The target is the YdaS antitoxin of the YdaST toxin-antitoxin system from Sphingomonadaceae.

Target sequence: MSDILDHRQIPVGQTFIDPLVVEQMKRLATAKTDEALNDRFGISYNTWRKLIAGRPVRRSLAERVTDRVRHIAQIEGHQVR

Starting minibinder: QSNREFEREVLRLMSEREFREFRRDYAREYPDTAKSLRDLLSSFDSPEDLVRQARRFRRRERARAAAQ

Predicted starting complex, target first:
Amino acid sequence: MSDILDHRQIPVGQTFIDPLVVEQMKRLATAKTDEALNDRFGISYNTWRKLIAGRPVRRSLAERVTDRVRHIAQIEGHQVR
Amino acid sequence: QSNREFEREVLRLMSEREFREFRRDYAREYPDTAKSLRDLLSSFDSPEDLVRQARRFRRRERARAAAQ
Repeated sequence: MSDILDHRQIPVGQTFIDPLVVEQMKRLATAKTDEALNDRFGISYNTWRKLIAGRPVRRSLAERVTDRVRHIAQIEGHQVR
Repeated sequence: QSNREFEREVLRLMSEREFREFRRDYAREYPDTAKSLRDLLSSFDSPEDLVRQARRFRRRERARAAAQ
């Protein structure tokens, strides 16, 4: 059970990223280094760790990463589920 | 937390010069990620995360320069 929190326990301005987007990120990642994650998704390794652990992040970050993953999937022909 | 509030908190934790230098050097290393201030700030989950990553980045740059 990765999500035992209700919305009142999430810090203001934070949200959970869509788990399907996270799974797509795992498939699209070239490497798990700061350098590779910055190039691929525009995030740090620490942020990567938070996302794969299902922890909430800033809403702006969640939105930007989601948009980035969709863009990569369109360019490379992958589907985001 | 707005990008203005995020930036304000960063500048409470590091000097304006240090942040400007980090932004310049980080953008040189990761041009696609840090083309704008908005993109740079969105790459970090919190001001504290940015400051910690900036310290790690600075240490890596110093080590690289020392090895020349």

All structures and binding outcomes here are computed predictions, not laboratory measurements.

The T33I+F44Y mutant's predicted binding parallels that of the starting design, which remains our incumbent, the best design so far. Both mutations sit in binder loops: one replaces a hydroxyl with hydrocarbon, and the other adds a hydroxyl to a ring. Neither design has a reliable placement on the target, so we cannot compare contacts.

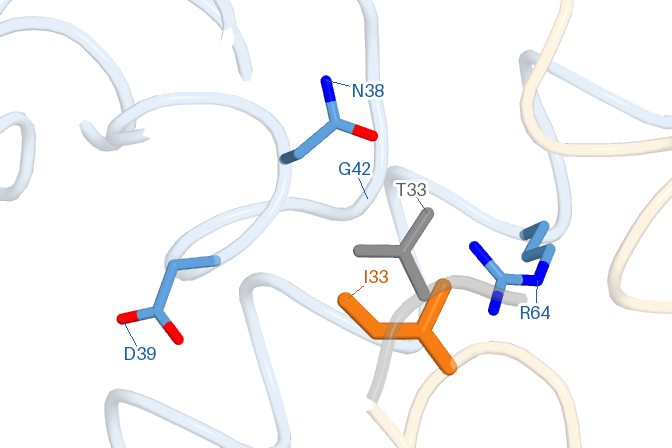
T33I with target N38, D39, G42 and R64; in close-ups the old side chain is gray, the new one orange and target residues blue. These views use one predicted model apiece and draw its polar contacts as dashes; only those that persist from model to model count as bonds in the text.

The binder is altered by N3E+R59A, and its modelled grip stays about as it was. Adding an acid to helix 1 and removing a base from helix 4 lowers the net charge, but the placement remains uncertain. We keep the incumbent.

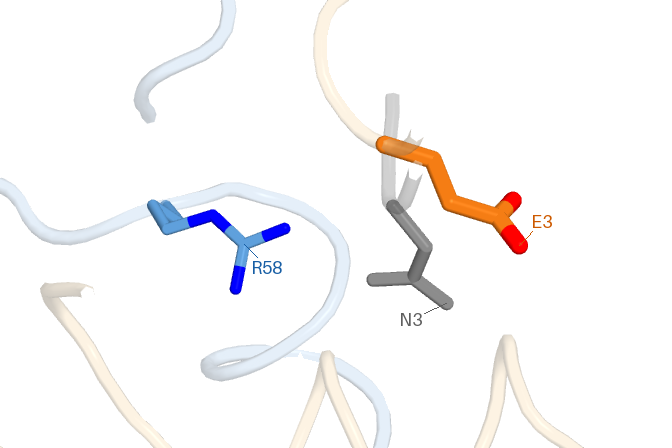
N3E with target R58.

It seems that Y30R is inconsequential for predicted binding, and it is not retained. A loop aromatic becomes a flexible, positive side chain, still without a well-defined complex.

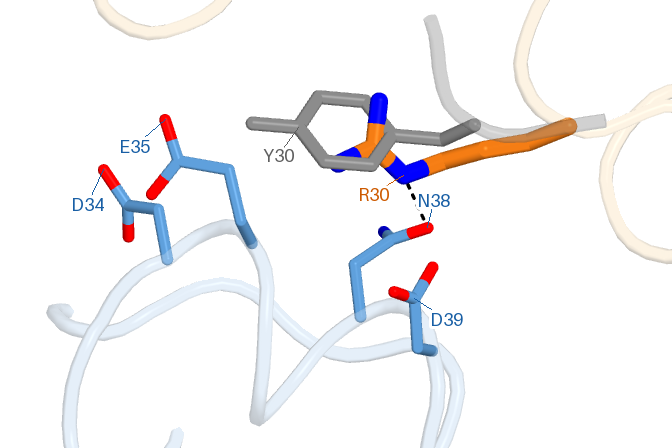
Y30R with target D34, E35, N38 and D39.

The S42W+D49L mutant underperforms the incumbent in predicted binding and is dropped. Small polar residues in helices 3 and 4 become larger and hydrophobic. With neither design reliably docked, contacts cannot explain the loss.

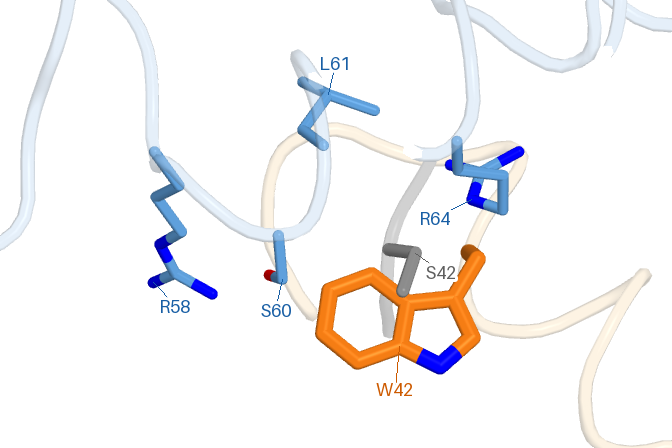
S42W with target R58, S60, L61 and R64.

Altering the binder by D45T loosens its computed grip, so D45 stays. This loop position trades a carboxylate for a neutral, branched side chain. The charge may matter, although the placement is too uncertain to identify a partner.

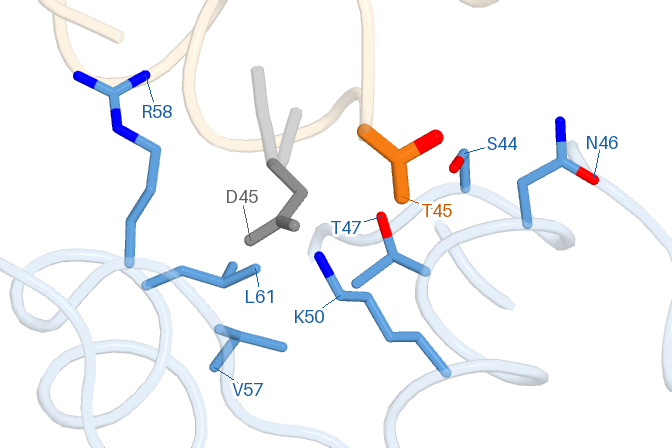
D45T with target K50, V57, R58 and L61.

S43W appears favorable to predicted binding, and this mutant becomes the incumbent. The binder now adopts a credible pose, in which W43 on helix 3 rests against target G42, R64, V65 and R68. A broad indole ring can cover the backbone exposed at a glycine and the hydrocarbon portions of valine and arginine, which plausibly explains the gain.

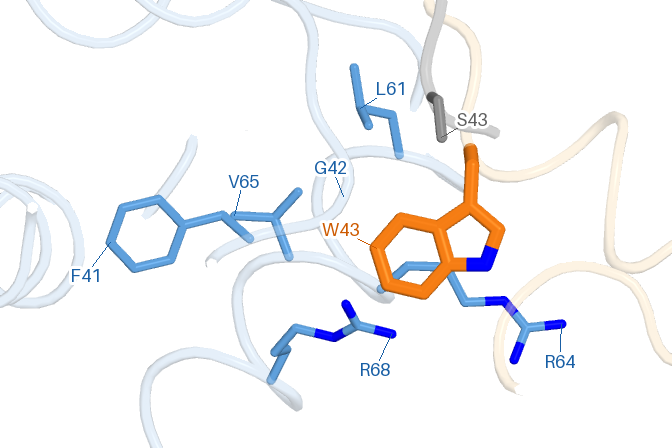
S43W with target G42, R64, V65 and R68.

The D45Q+R60E mutant falls far short of the incumbent in predicted binding. In the incumbent, binder D45 forms a salt bridge with target K50, touches V57 and L61, and hydrogen-bonds to the R58 backbone. Binder R60, on helix 4, lies against target E35. The mutant has no dependable pose, perhaps because it both removes a charge pair and puts an acid beside an acid.

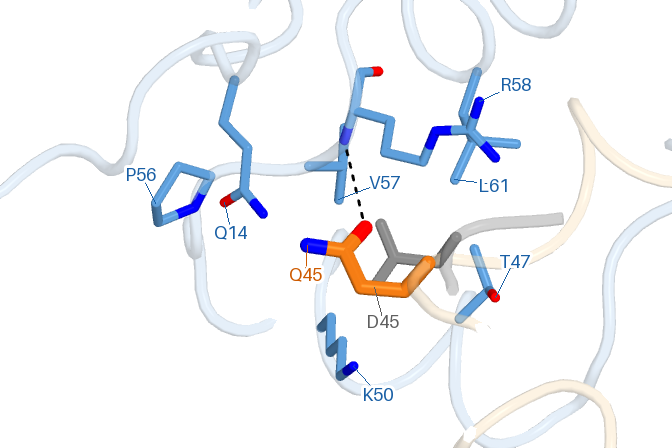
D45Q with target K50, V57, R58 and L61.

With F6W+R64H, the binder's modelled grip is greatly loosened. Binder F6 on helix 1 had leaned on target R58, while binder R64 on helix 4 had paired with target E35. Tryptophan may be too bulky, and the shorter, mostly neutral histidine is a poor salt-bridge partner. Either could explain why the placement becomes uncertain.

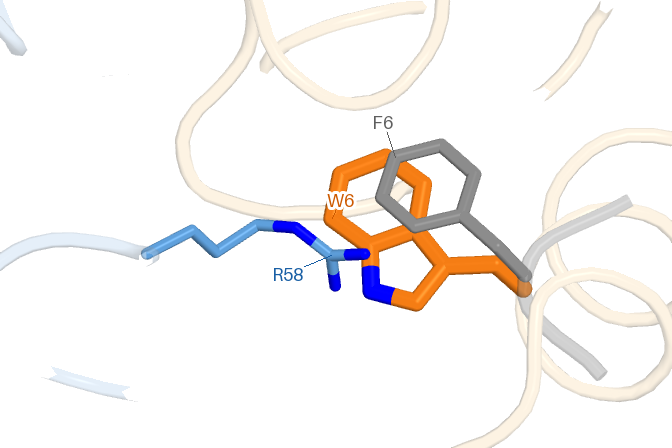
F6W with target R58.

Q1T+W43D appears strongly unfavorable to predicted binding, and the defined pose is lost. The binder's terminal Q1 only grazes target R58, whereas W43 covers the patch around target G42 and V65. That makes W43D the likelier cause, though this pair alone cannot establish it.

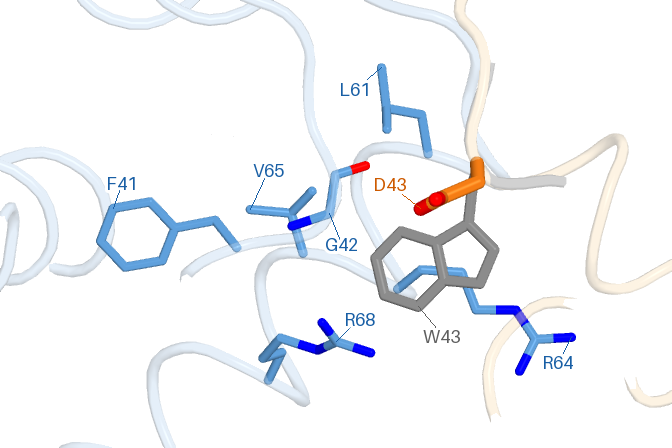
W43D, laid onto the incumbent's pose, with target G42, R64, V65 and R68.

The Y26L+W43Q mutant's computed binding trails the incumbent's by a wide margin. Leucine cannot make the hydrogen bond from binder Y26, on helix 2, to target N38, and glutamine offers much less nonpolar surface than tryptophan. The mutant no longer docks reliably, and we cannot divide the blame.

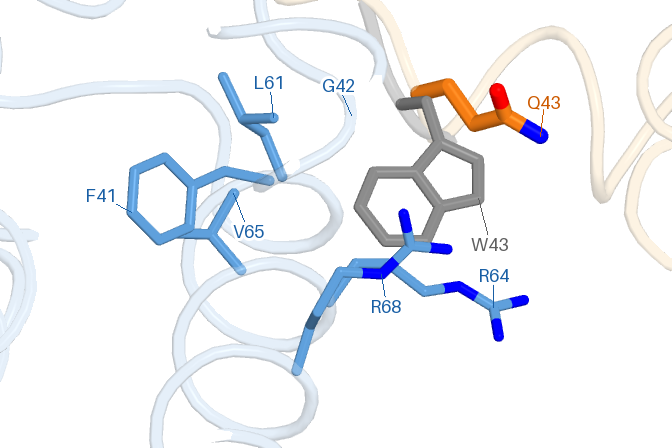
W43Q, laid onto the incumbent's pose, with target G42, R64, V65 and R68.

The binder is altered by W43D alone, and its predicted grip is greatly weakened. This mutation is therefore enough to unsettle the pose without Q1T. Target R64 and R68 might seem to invite an acid, but any attraction apparently fails to replace the ring's packing. W43 stays.

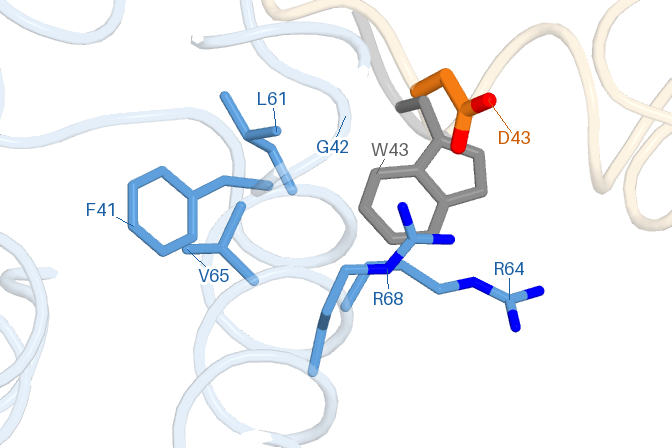
The single mutation W43D, overlaid on the incumbent's pose, with target G42, R64, V65 and R68.

It seems that S42W+F44Y is highly unfavorable to modelled binding. In the incumbent, binder S42 hydrogen-bonds to target R64 and, through its own backbone, to S60 and L61. The backbone of binder F44 bonds to target R58. Such close main-chain approaches probably leave little room for larger side chains, and the mutant finds no convincing pose, although neither mutation is isolated.

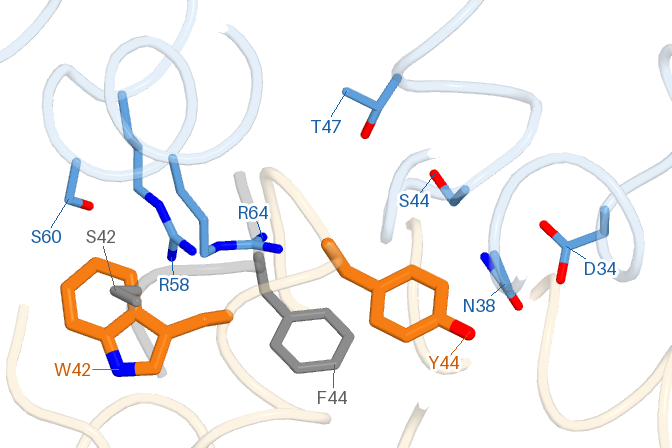
S42W+F44Y with target D34, N38, S44, T47, R58, S60 and R64.

The Q1D+D45Q mutant underperforms the incumbent in predicted binding. Binder position 1 loses its faint touch on target R58. Binder Q45 keeps the hydrogen bond to the R58 backbone and lies against target V57 and R58, but gives up the K50 salt bridge and the L61 contact. Together with D45T, this suggests that a neutral polar group cannot fully replace the charge.

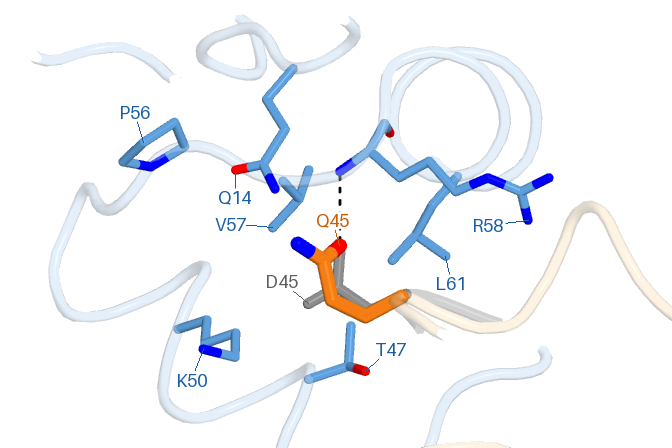
D45Q with target T47, K50, V57, R58 and L61.

Altering the binder by W43S+F57I greatly tightens its predicted grip, and this mutant becomes the incumbent. The restored S43 replaces the ring's packing with hydrogen bonds to the target's G42 backbone and R64. Binder T33 gains contact with target G42, and binder S42 trades its backbone bond to target S60 for packing. Binder Y30 loses a hydrogen bond to target D39, and binder D39 loses a salt bridge to target R64.

Notice that this mutant differs from the starting design only by F57I, so that mutation accounts for the gain over the start. Yet neither phenylalanine nor isoleucine at this helix 4 position touches the target consistently. Direct contacts do not explain the effect; isoleucine may change how the binder's helices fit together and present their surface.

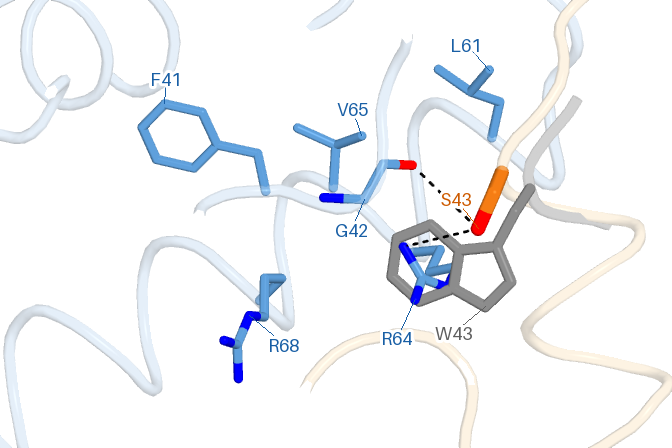
W43S with target G42, R64, V65 and R68.

T33I+Q53M, placed in the incumbent, appears favorable to predicted binding, and both mutations are carried forward. Binder I33 gives up threonine's hydrogen bond to the target N38 backbone, keeps contact with G42 and reaches R68. On helix 4, M53 lies against target D34, to which glutamine had hydrogen-bonded. Elsewhere, binder S42 gains a hydrogen bond to target S60 and binder R56 a salt bridge to target E35, while binder S43 loses its bond to target R64.

Added nonpolar packing may outweigh the lost hydrogen bonds, but neither mutation can claim the gain alone. T33I came with no benefit in T33I+F44Y, where both its companion and the background differed.

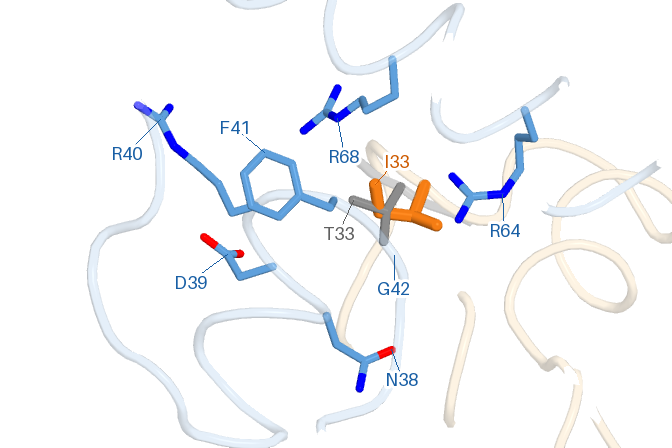
T33I with target N38, G42, R64 and R68.

The F44Y+I57F mutant's predicted binding falls far below the incumbent's, and it is discarded. Binder Y44 keeps the backbone bond to target R58, and F57 makes no lasting target contact. The changes lie elsewhere: binder S42 loses its backbone bond to target R64, S43 its bond to target G42, and M53 its contact with target D34, while binder D32 and D39 pick up target R64. This fits an indirect role for I57, though F44Y may contribute.

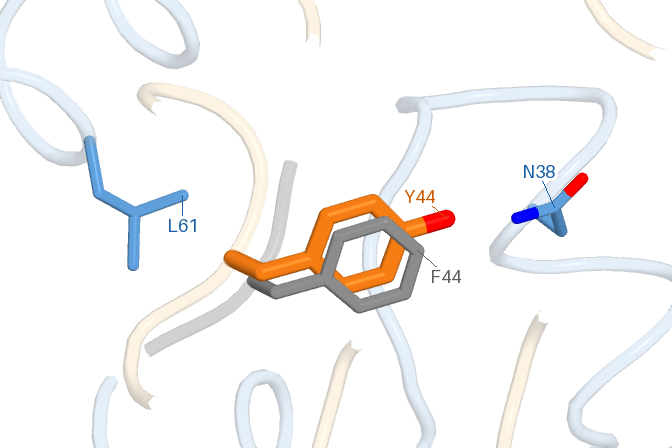
F44Y with target N38 and L61.

The best design overall is the start plus T33I+Q53M+F57I, and it is predicted to bind far better than the start, with a well-defined interface.

Final sequence: QSNREFEREVLRLMSEREFREFRRDYAREYPDIAKSLRDLLSSFDSPEDLVRMARRIRRRERARAAAQ

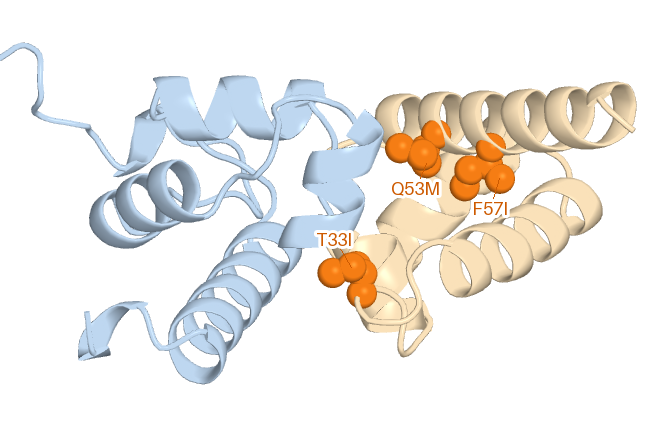
The final complex, with the target pale blue, the binder pale orange and the side chains of T33I, Q53M and F57I as orange spheres.

What does this target want from a binder? The predictions favor a close fit of binder residues 41 to 45. The L41 and F44 backbones bond to target R58, small polar S42 and S43 engage target S60, R64 and G42, and an acid at 45 pairs with target K50. Along helix 4, they favor D49 bonding to target N46 and T47, with M53 and the positive R56 and R60 facing target D34 and E35. Binder aromatics supply further packing, F6 against target R58 and Y26 and Y30 around target N38, while nonpolar I33 meets target G42 and R68. Many of these preferences rest on modelled contacts or paired mutations, whereas isoleucine over phenylalanine at 57 is supported on its own.

The predictions argue against neutralizing binder D45 and, less directly, against bulk at 42 or removing the arginines that face target E35. At binder position 43, tryptophan does better than serine or aspartate while F57 is present, but serine suffices alongside I57.